# Design review: a helical minibinder against a Vibrio alpha-amylase-like domain

The starting design is an 80-residue, four-helix minibinder modelled against an alpha-amylase-like C-terminal domain-containing protein from Vibrio, possibly just one domain of it.

Target sequence: MEASEWLPIYQKWIGIRKQYKALQSGSLQWLYCDEQVMVFVRQWKEEAIVVAFNLDEYERNVNLPLWQVGLNAKQLHQLLDKGEVVSGERHFSVNIPAMNCRIWQIE

Starting binder: SEALRKLREARRRLRATDDPEEKQRLAKIILEQYELLLEAAEVGGPAARFRGSLSPAQRRRLRELLTAFRIALDGPPSSQ

Predicted complex (target, then binder):
């Protein structure tokens, strides 16, 4: 398998940005940030998109305090893959695979 | 290193500020420092942040992720 399979991920991100106003003009609030893991949310009206990056060679589990940024979320719906859904109320425990990313729409 | 120092300072400021434009500016600084640290690992400098030697495939993957990160941050945040 050649490394060319990463090109579709790049193209998907450009497409996703074009589809979601929050990623074009939305606000920006950080949910988690350390040396390898960065998670933020962007909001435009009712649209809220959570974006997570893990630059580490190990998977990471992160607790996302969505209530602290004013979001009354019940579910996170993954936009890159087969519709992964994470349920929560005030905190959302998410797994970010090694050298990977996740992007969720808040429901 | 200078990149690590700037990264830590930008993260500290990011946690302290409520200004959306300042948050965006600091996020771009953080991204730039990660890119510099990745380049340092490529030329054989200390890469403690990335834990050991990175294969060419791993370096390419990280560049893709940093590019995606920039795409996700690009554009002015709302002051709402």
């Amino acid at each position: 398998m050649e490394a060319s399979e990463w090109l579709p991920i790049y193209q998907k991100w450009i497409g996703i940005r074009k589809q979601y106003k929050a990623l074009q003009s939305g606000s920006l609030q950080w949910l988690y940030c350390d040396e390898q893991v960065m998670v933020f949310v962007r909001q435009w009206k009712e649209e809220a998109i959570v974006v997570a990056f893990n630059l580490d060679e190990y998977e990471r589990n992160v607790n996302l305090p969505l209530w602290q940024v004013g979001l009354n979320a019940k579910q996170l719906h993954q936009l890159l893959d087969k519709g992964e859904v994470v349920s929560g109320e005030r905190h959302f425990s998410v797994n970010i695979p090694a050298m990977n990313c996740r992007i969720w729409q808040i429901e | 290193s200078e990149a690590l120092r700037k990264l830590r300072e930008a993260r500290r400021r990011l946690r302290a500020t409520d200004d959306p434009e300042e948050k965006q500016r600091l996020a771009k600084i953080i991204l730039e420092q990660y890119e510099l640290l990745l380049e340092a690992a490529e030329v054989g400098g200390p890469a403690a942040r990335f834990r050991g030697s990175l294969s060419p495939a791993q370096r390419r993957r990280l560049r893709e992720l940093l590019t995606a990160f920039r795409i996700a941050l690009d554009g002015p945040p709302s002051s709402q």

The binder's fourth helix lies between the target's helical Trp6, Tyr10 and Trp13 and its strand residues Phe40, Phe53 and Met99. Binder Arg11, Tyr34 and Arg49 meet the target's acidic loop around Glu35.

All structures and binding outcomes here are computational estimates, and none has been measured. Each variant is compared with the working design, the best so far, initially the starting binder.

## 1. Binder Gln24 and Phe69

This variant puts lysine in place of Gln24, which grazes target Leu28, and isoleucine in place of Phe69, which rests on target Trp30, Met38, Phe40 and Phe53. It is predicted to keep about the same affinity and is not retained. Lys24 finds no steady partner, while Ile69 keeps only Met38 and Phe53, suggesting that an aromatic ring is optional here.

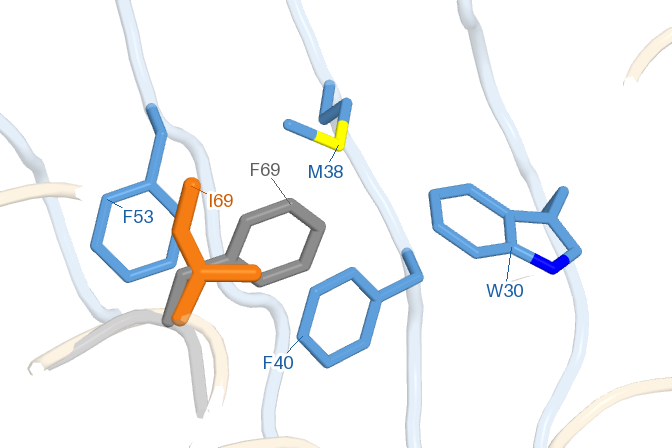
Isoleucine in place of Phe69 near target Trp30, Met38, Phe40 and Phe53, with the old side chain gray, the new one orange and target residues blue. Each close-up shows one of several predicted models, with close polar atoms joined by dashes; the description keeps to bonds found in a majority of the models.

## 2. Binder Leu65 and Ala72

Valine goes in place of Leu65, which contacts target Phe53, Leu55 and Met99 through Cys101, and isoleucine in place of Ala72, which sits on target Phe40 and Val51. The complex is expected to form about as readily, so the working design stands. Val65 gives up Met99 and Cys101, while Ile72 adds target Trp13 and Leu23. These changes may offset each other.

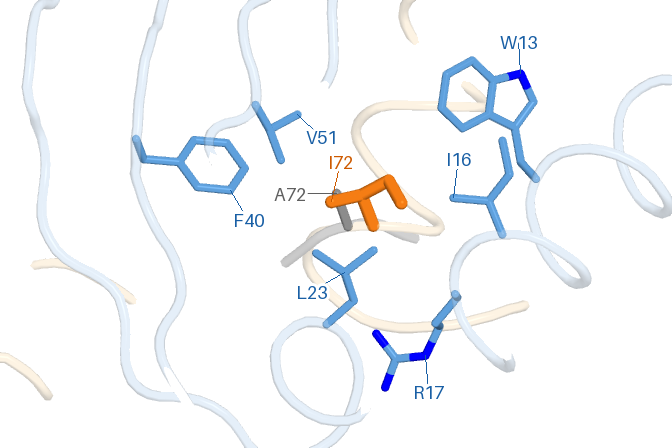
Isoleucine in place of Ala72 among target Trp13, Leu23, Phe40 and Val51.

## 3. Binder Phe50 and Arg60

The swaps are methionine in place of Phe50, which brushes target Leu55 and Glu57, and phenylalanine in place of Arg60, which skims target Trp6. On this prediction, binding would be little different, and neither is kept. Met50 has no lasting contact, and Phe60 reaches target Met1 and Ile9, perhaps too peripheral a patch to matter.

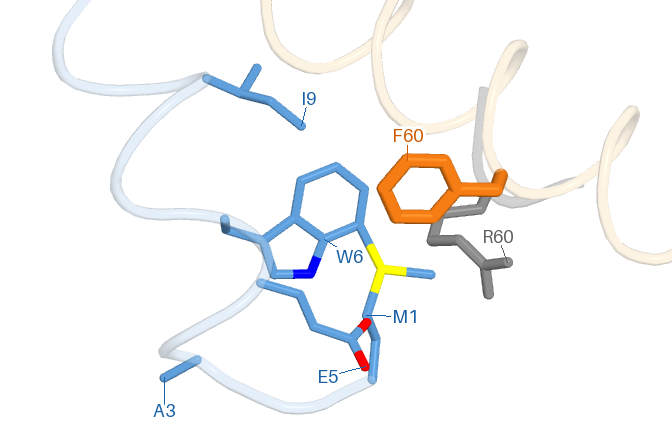
Phenylalanine in place of Arg60 near target Met1, Trp6 and Ile9.

## 4. Binder Arg49 and Leu65

Here valine goes in place of Arg49, which forms a salt bridge with target Glu35, and in place of Leu65, on the target's Phe53 patch. As far as predicted binding goes, the pair is beneficial and enters the working design. Val49 loses the bridge but keeps its backbone hydrogen bond to target Gln36. Val65 touches only target Phe53 and Asn100, and binder Ile30 gains target Met38. Smaller side chains may let the helices settle better, though neither swap is isolated.

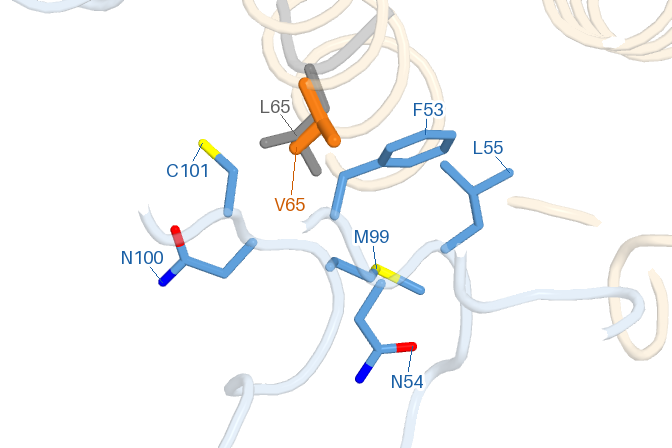
Valine in place of Leu65 near target Phe53, Leu55 and Asn100.

## 5. Binder Gln58 and Glu64

This variant has phenylalanine in place of Gln58, which leans on target Met99, and asparagine in place of Glu64, which grazes target Trp6 and Ile9. For modelled binding, the pair is harmful and is dropped. Phe58 keeps Met99 and Asn64 meets Ile9, but binder Arg8 and Arg11 lose their salt bridges to target Glu35. Asparagine's poor fit in helices may contribute.

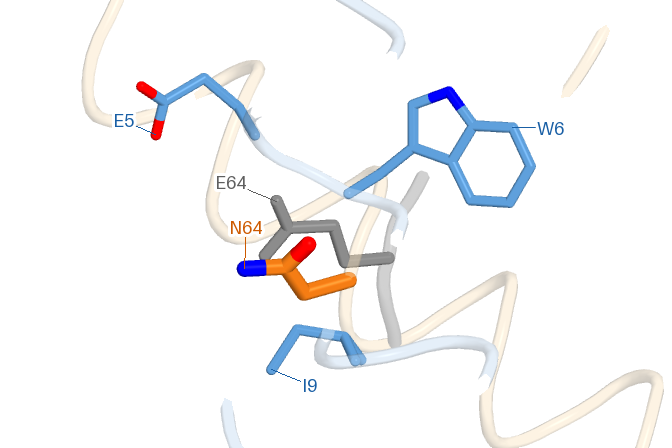
Asparagine in place of Glu64 near target Glu5, Trp6 and Ile9.

## 6. Binder Leu62 and Gly75

Glutamate goes in place of Leu62, which contacts target Leu55 and Met99, and glutamine in place of Gly75, which has no steady partner. The variant is predicted to lose affinity and is set aside. The binder shifts, and Glu62 loses Leu55, while Gln75 touches target Arg42 and hydrogen-bonds to the target's Gly26 backbone. Putting a charge against a hydrophobic patch plausibly outweighs those gains.

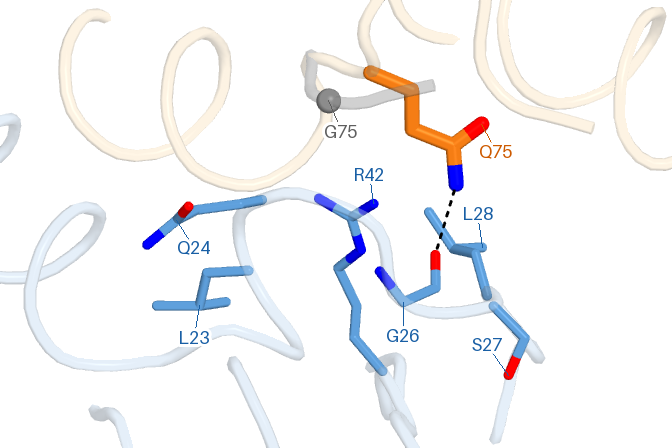
Glutamine in place of Gly75 near target Gly26 and Arg42.

## 7. Binder Pro20 and Phe50

The swaps are lysine in place of Pro20, which lacks a steady contact, and tyrosine in place of Phe50, now resting on target Leu55. The complex is expected to form less readily, so both are discarded. Lys20 finds no partner, and Tyr50 only skims Leu55. Its hydroxyl may suit this nonpolar spot poorly, though losing the proline could also matter.

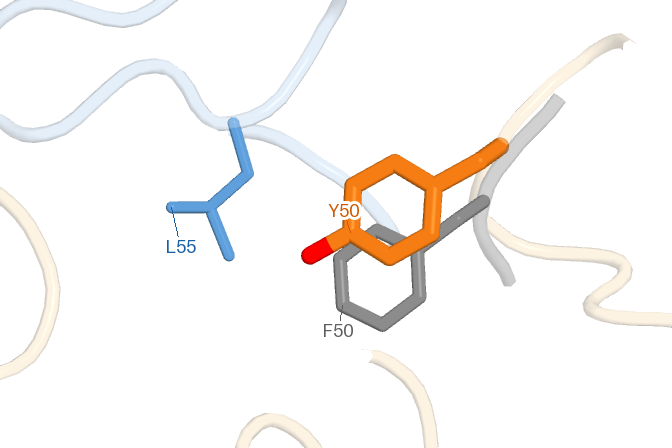
Tyrosine in place of Phe50 beside target Leu55.

## 8. Binder Arg51 and Glu64

This variant puts proline in place of Arg51, which pairs with target Asp56 and leans on target Tyr58, and glutamine in place of Glu64, near target Trp6 and Ile9. On this prediction, binding would hardly change, and the working design stays. Pro51 loses both contacts, while Gln64 meets Ile9. The Arg8 and Arg11 bridges to target Glu35 also go, as binder Arg15 forms one, so these edge charges look replaceable.

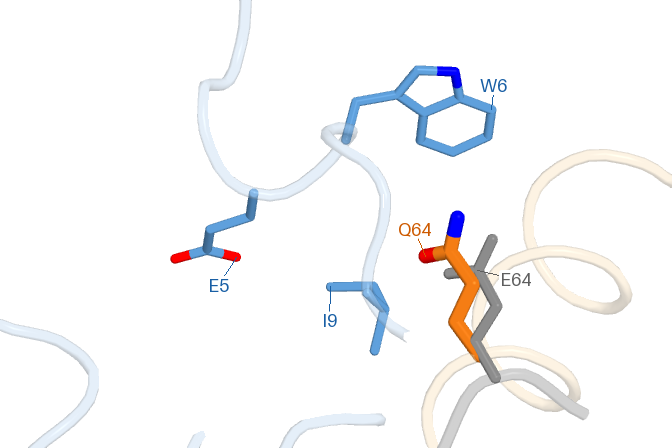
Glutamine in place of Glu64 near target Glu5, Trp6 and Ile9.

## 9. Binder Glu42 and Phe69

Aspartate goes in place of Glu42, which has no steady contact, and methionine in place of Phe69, now against target Phe40, Val51 and Phe53. As far as computed binding goes, the pair is roughly neutral and is not adopted. Asp42 stays unengaged, while Met69 contacts target Met38 and Phe53. A flexible hydrophobic chain apparently serves about as well as the ring.

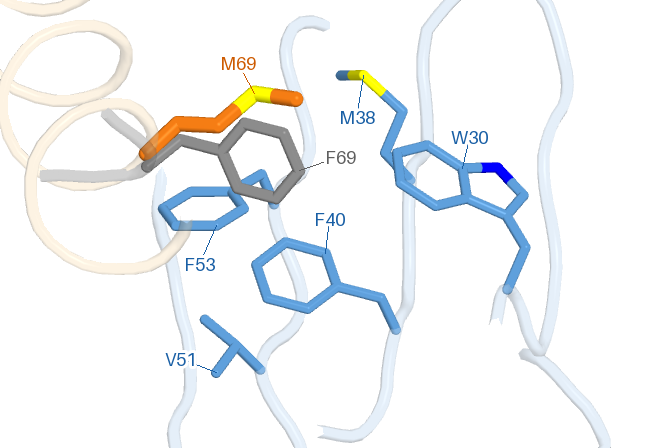
Methionine in place of Phe69 near target Met38, Phe40, Val51 and Phe53.

## 10. Binder Arg11 and Leu73

Histidine goes in place of Arg11, which touches target Cys33 and bridges to target Glu35, and asparagine in place of Leu73, which covers target Leu28 and Phe40. For predicted binding, the pair is harmful and is dropped. His11 touches both partners without the bridge. Asn73 loses Leu28 and a backbone hydrogen bond to target Arg42. Since variant 9 also loses that bridge without harm, poorer hydrophobic cover seems the likelier cause.

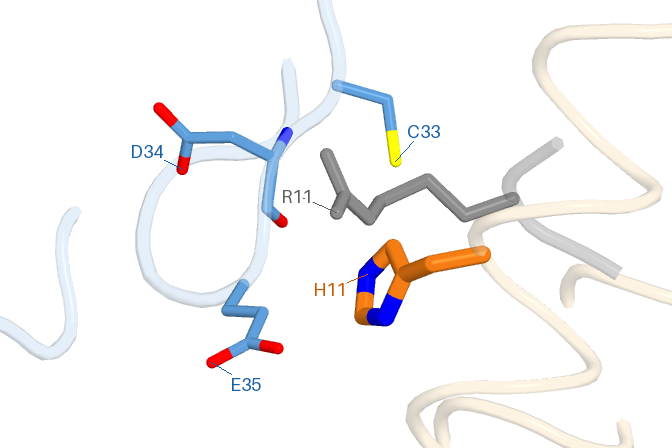
Histidine in place of Arg11 beside target Cys33, Asp34 and Glu35.

## 11. Binder Arg60 and Val65

This variant has lysine in place of Arg60, which has no lasting contact, and asparagine in place of Val65, which touches target Phe53 and Asn100. It is expected to lose affinity and is not kept. Lys60 remains free. Asn65 hydrogen-bonds to the target backbone at Met99 and Cys101, but binder Arg61 loses its own bond to Met99. The new bonds may not repay stripping water from an amide beside Phe53.

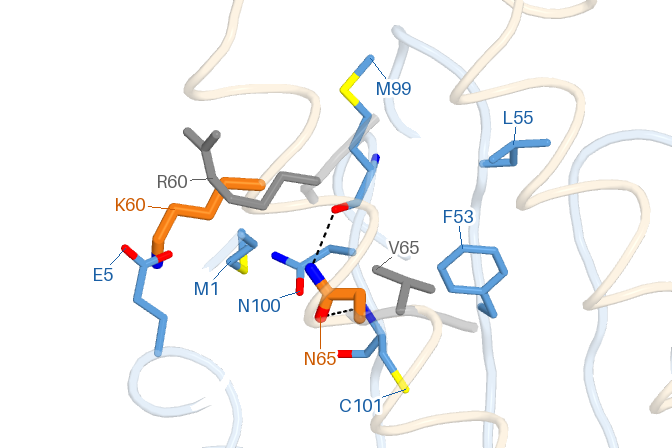
Asparagine in place of Val65 and lysine in place of Arg60, with target Glu5, Phe53, Met99 and Cys101.

## 12. Binder Phe69 and Leu73

Tryptophan goes in place of Phe69, on target Phe40, Val51 and Phe53, and phenylalanine in place of Leu73, on target Leu28 and Phe40. The modelled complex forms less readily, so the working design stands. Trp69 contacts target Met38 and Phe53, and Phe73 keeps its packing partners but loses the backbone bond to target Arg42. Binder Val49 and Arg61 also lose hydrogen bonds, suggesting that the added bulk disturbs the fit.

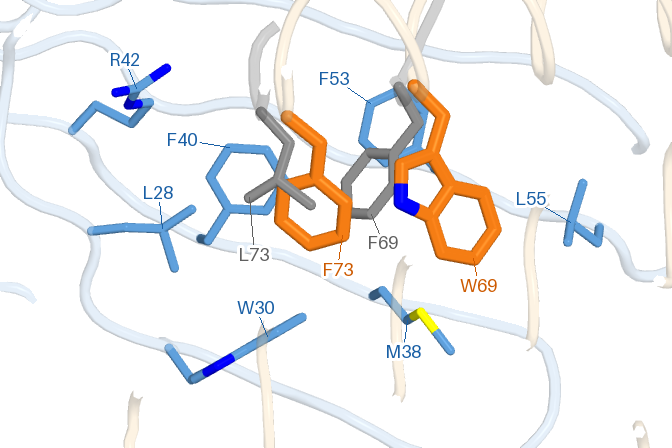
Tryptophan in place of Phe69 and phenylalanine in place of Leu73, near target Leu28, Met38, Phe40 and Phe53.

## 13. Binder Gln58 and Arg61

The swaps are serine in place of Gln58, which rests on target Met99, and aspartate in place of Arg61, which contacts and hydrogen-bonds to target Met99 and Asn100. On this prediction, binding would be much weaker, and both are rejected. The binder shifts, and the new residues merely graze Met99. They are probably too short to cover it, and aspartate cannot donate arginine's hydrogen bonds.

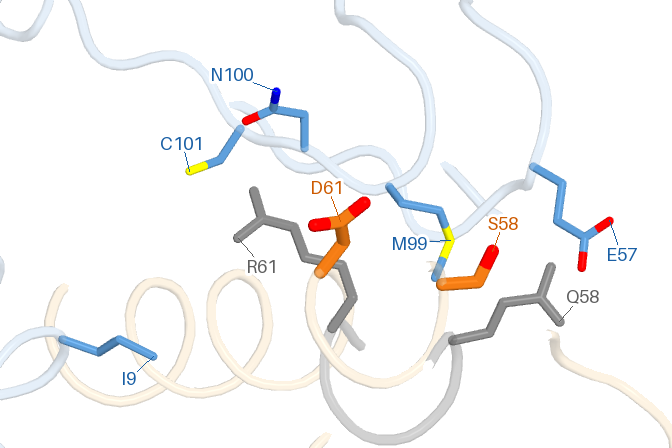
Aspartate in place of Arg61 and serine in place of Gln58, near target Met99 and Asn100.

## 14. Binder Gln58 and Arg61

This variant puts tryptophan in place of Gln58 and isoleucine in place of Arg61, the same neighbors of target Met99. As far as predicted binding goes, the pair is strongly detrimental and is discarded. Both contact Met99, but the hydrogen bonds and the Asn100 contact vanish. Hydrophobic cover alone seems insufficient, although Gln58 changes in both variants, so Arg61 cannot take sole credit.

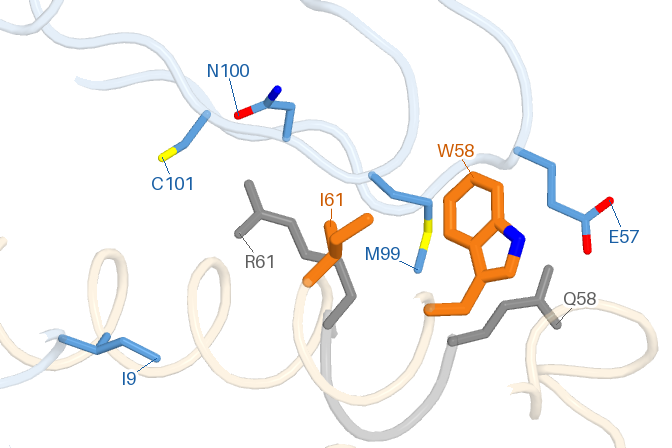
Isoleucine in place of Arg61 and tryptophan in place of Gln58, near target Met99 and Asn100.

## 15. Binder Phe69 and Ala72

Methionine goes in place of Phe69, on the target's Phe53 patch, and proline in place of Ala72, which touches target Trp13 and Val51 and bonds through its backbone to target Arg42. For computed binding, the pair is very harmful and is dropped. No reliable bound arrangement emerges, so new contacts are unknown. Variant 9 tolerates Met69, which points to proline distorting the helix.

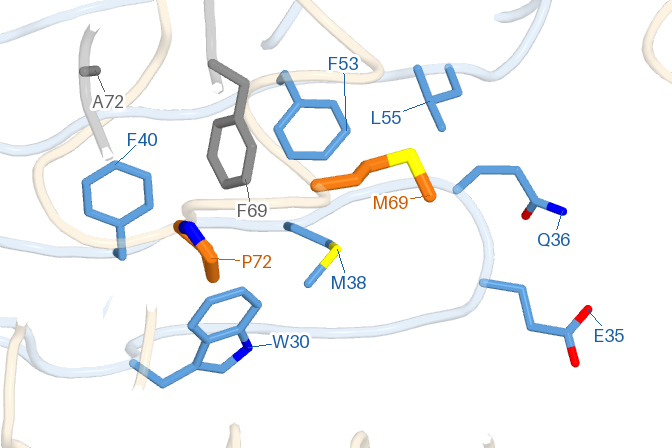
Methionine in place of Phe69 and proline in place of Ala72, laid onto the earlier pose near target Met38, Phe40 and Phe53.

## 16. Binder Thr67 and Phe69

This variant has valine in place of Thr67, which touches target Tyr10, and methionine in place of Phe69, on target Phe40, Val51 and Phe53. It is predicted to gain affinity and becomes the working design. The binder shifts, with Val67 nestling against target Trp6, Ile9, Tyr10 and Trp13, and Met69 on target Met38 and Phe53. Given variant 9, valine is the likelier contributor: trading a hydroxyl for a methyl suits this aromatic surface.

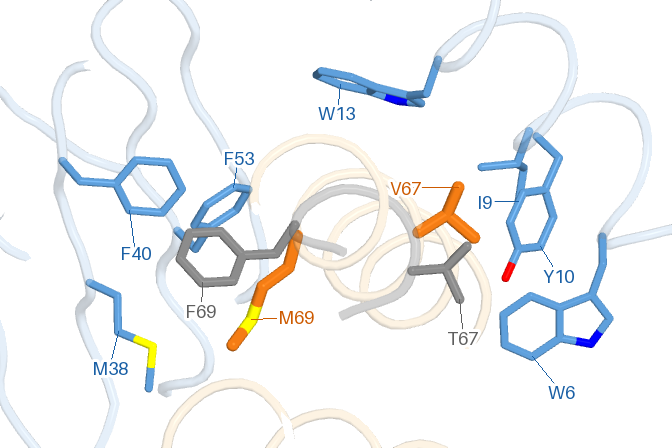
Valine in place of Thr67 and methionine in place of Phe69, near target Trp6, Tyr10, Trp13 and Phe53.

## 17. Binder Ala41 and Gly75

Lysine goes in place of Ala41, which has no steady partner, and isoleucine in place of Gly75, now brushing target Gln24 and Arg42. The complex is expected to form more readily, and both swaps are kept. Lys41 only grazes target Glu2, and Ile75 has no lasting contact. The binder's first helix gains contacts with target Asp34, Glu35 and Met38, but others disappear, leaving the improvement unexplained.

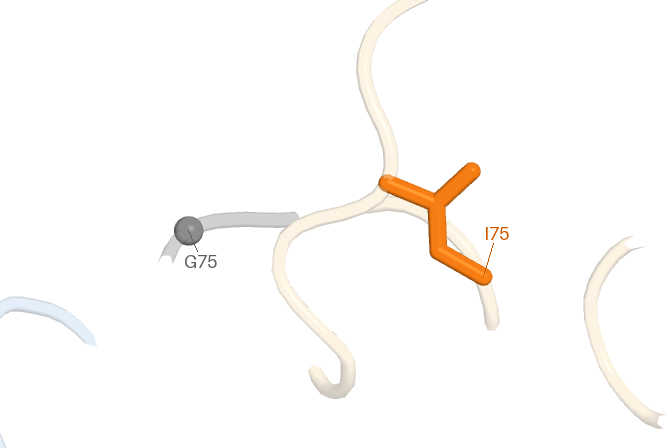
Isoleucine in place of Gly75, with the old binder laid onto the new pose and no target residue close enough to draw.

## The resulting design

Variant 17 is the best overall, carrying Lys41, Val49, Val65, Val67, Met69 and Ile75. It is predicted to bind much better than the start, with a confidently modelled interface.

Final binder: SEALRKLREARRRLRATDDPEEKQRLAKIILEQYELLLEAKEVGGPAAVFRGSLSPAQRRRLREVLVAMRIALDIPPSSQ

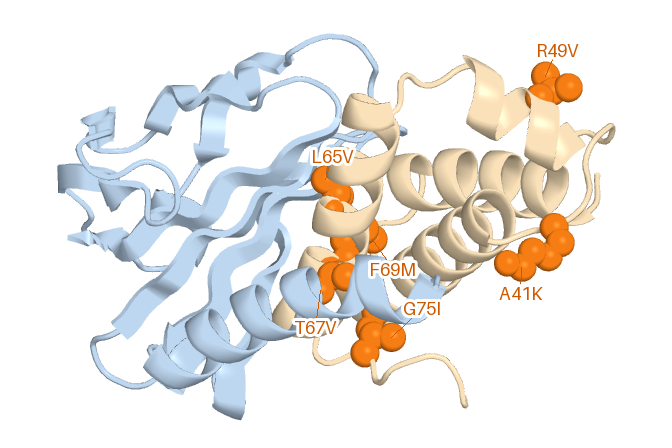
The final complex, with the target pale blue, the binder pale orange and side chains that differ from the start as orange spheres.

## What this target wants

The predictions favor an unbroken fourth helix with a hydrophobic face of modest side chains. Binder Val67 and Ile71 cover the target's Tyr10 and Trp13, while binder Val65, Ala68, Met69, Ala72 and Leu73 cover the sheet around target Phe40 and Phe53. Position 69 accepts phenylalanine, isoleucine or methionine.

Beside target Met99, they favor keeping binder Gln58, Arg61 and Leu62, although Arg61's hydrogen bonds are absent from the final model. At the rim, binder Arg15, Arg63, Glu64 and Asp74 pair with target Glu35, Glu5, Lys12 and Arg42, respectively, but individual salt bridges appear negotiable.

With the caveat that every swap comes paired, the predictions disfavor polar residues at binder positions 62, 65 and 73, enlarging 69 and 73 together, and especially proline at 72 or replacing Gln58 and Arg61 together.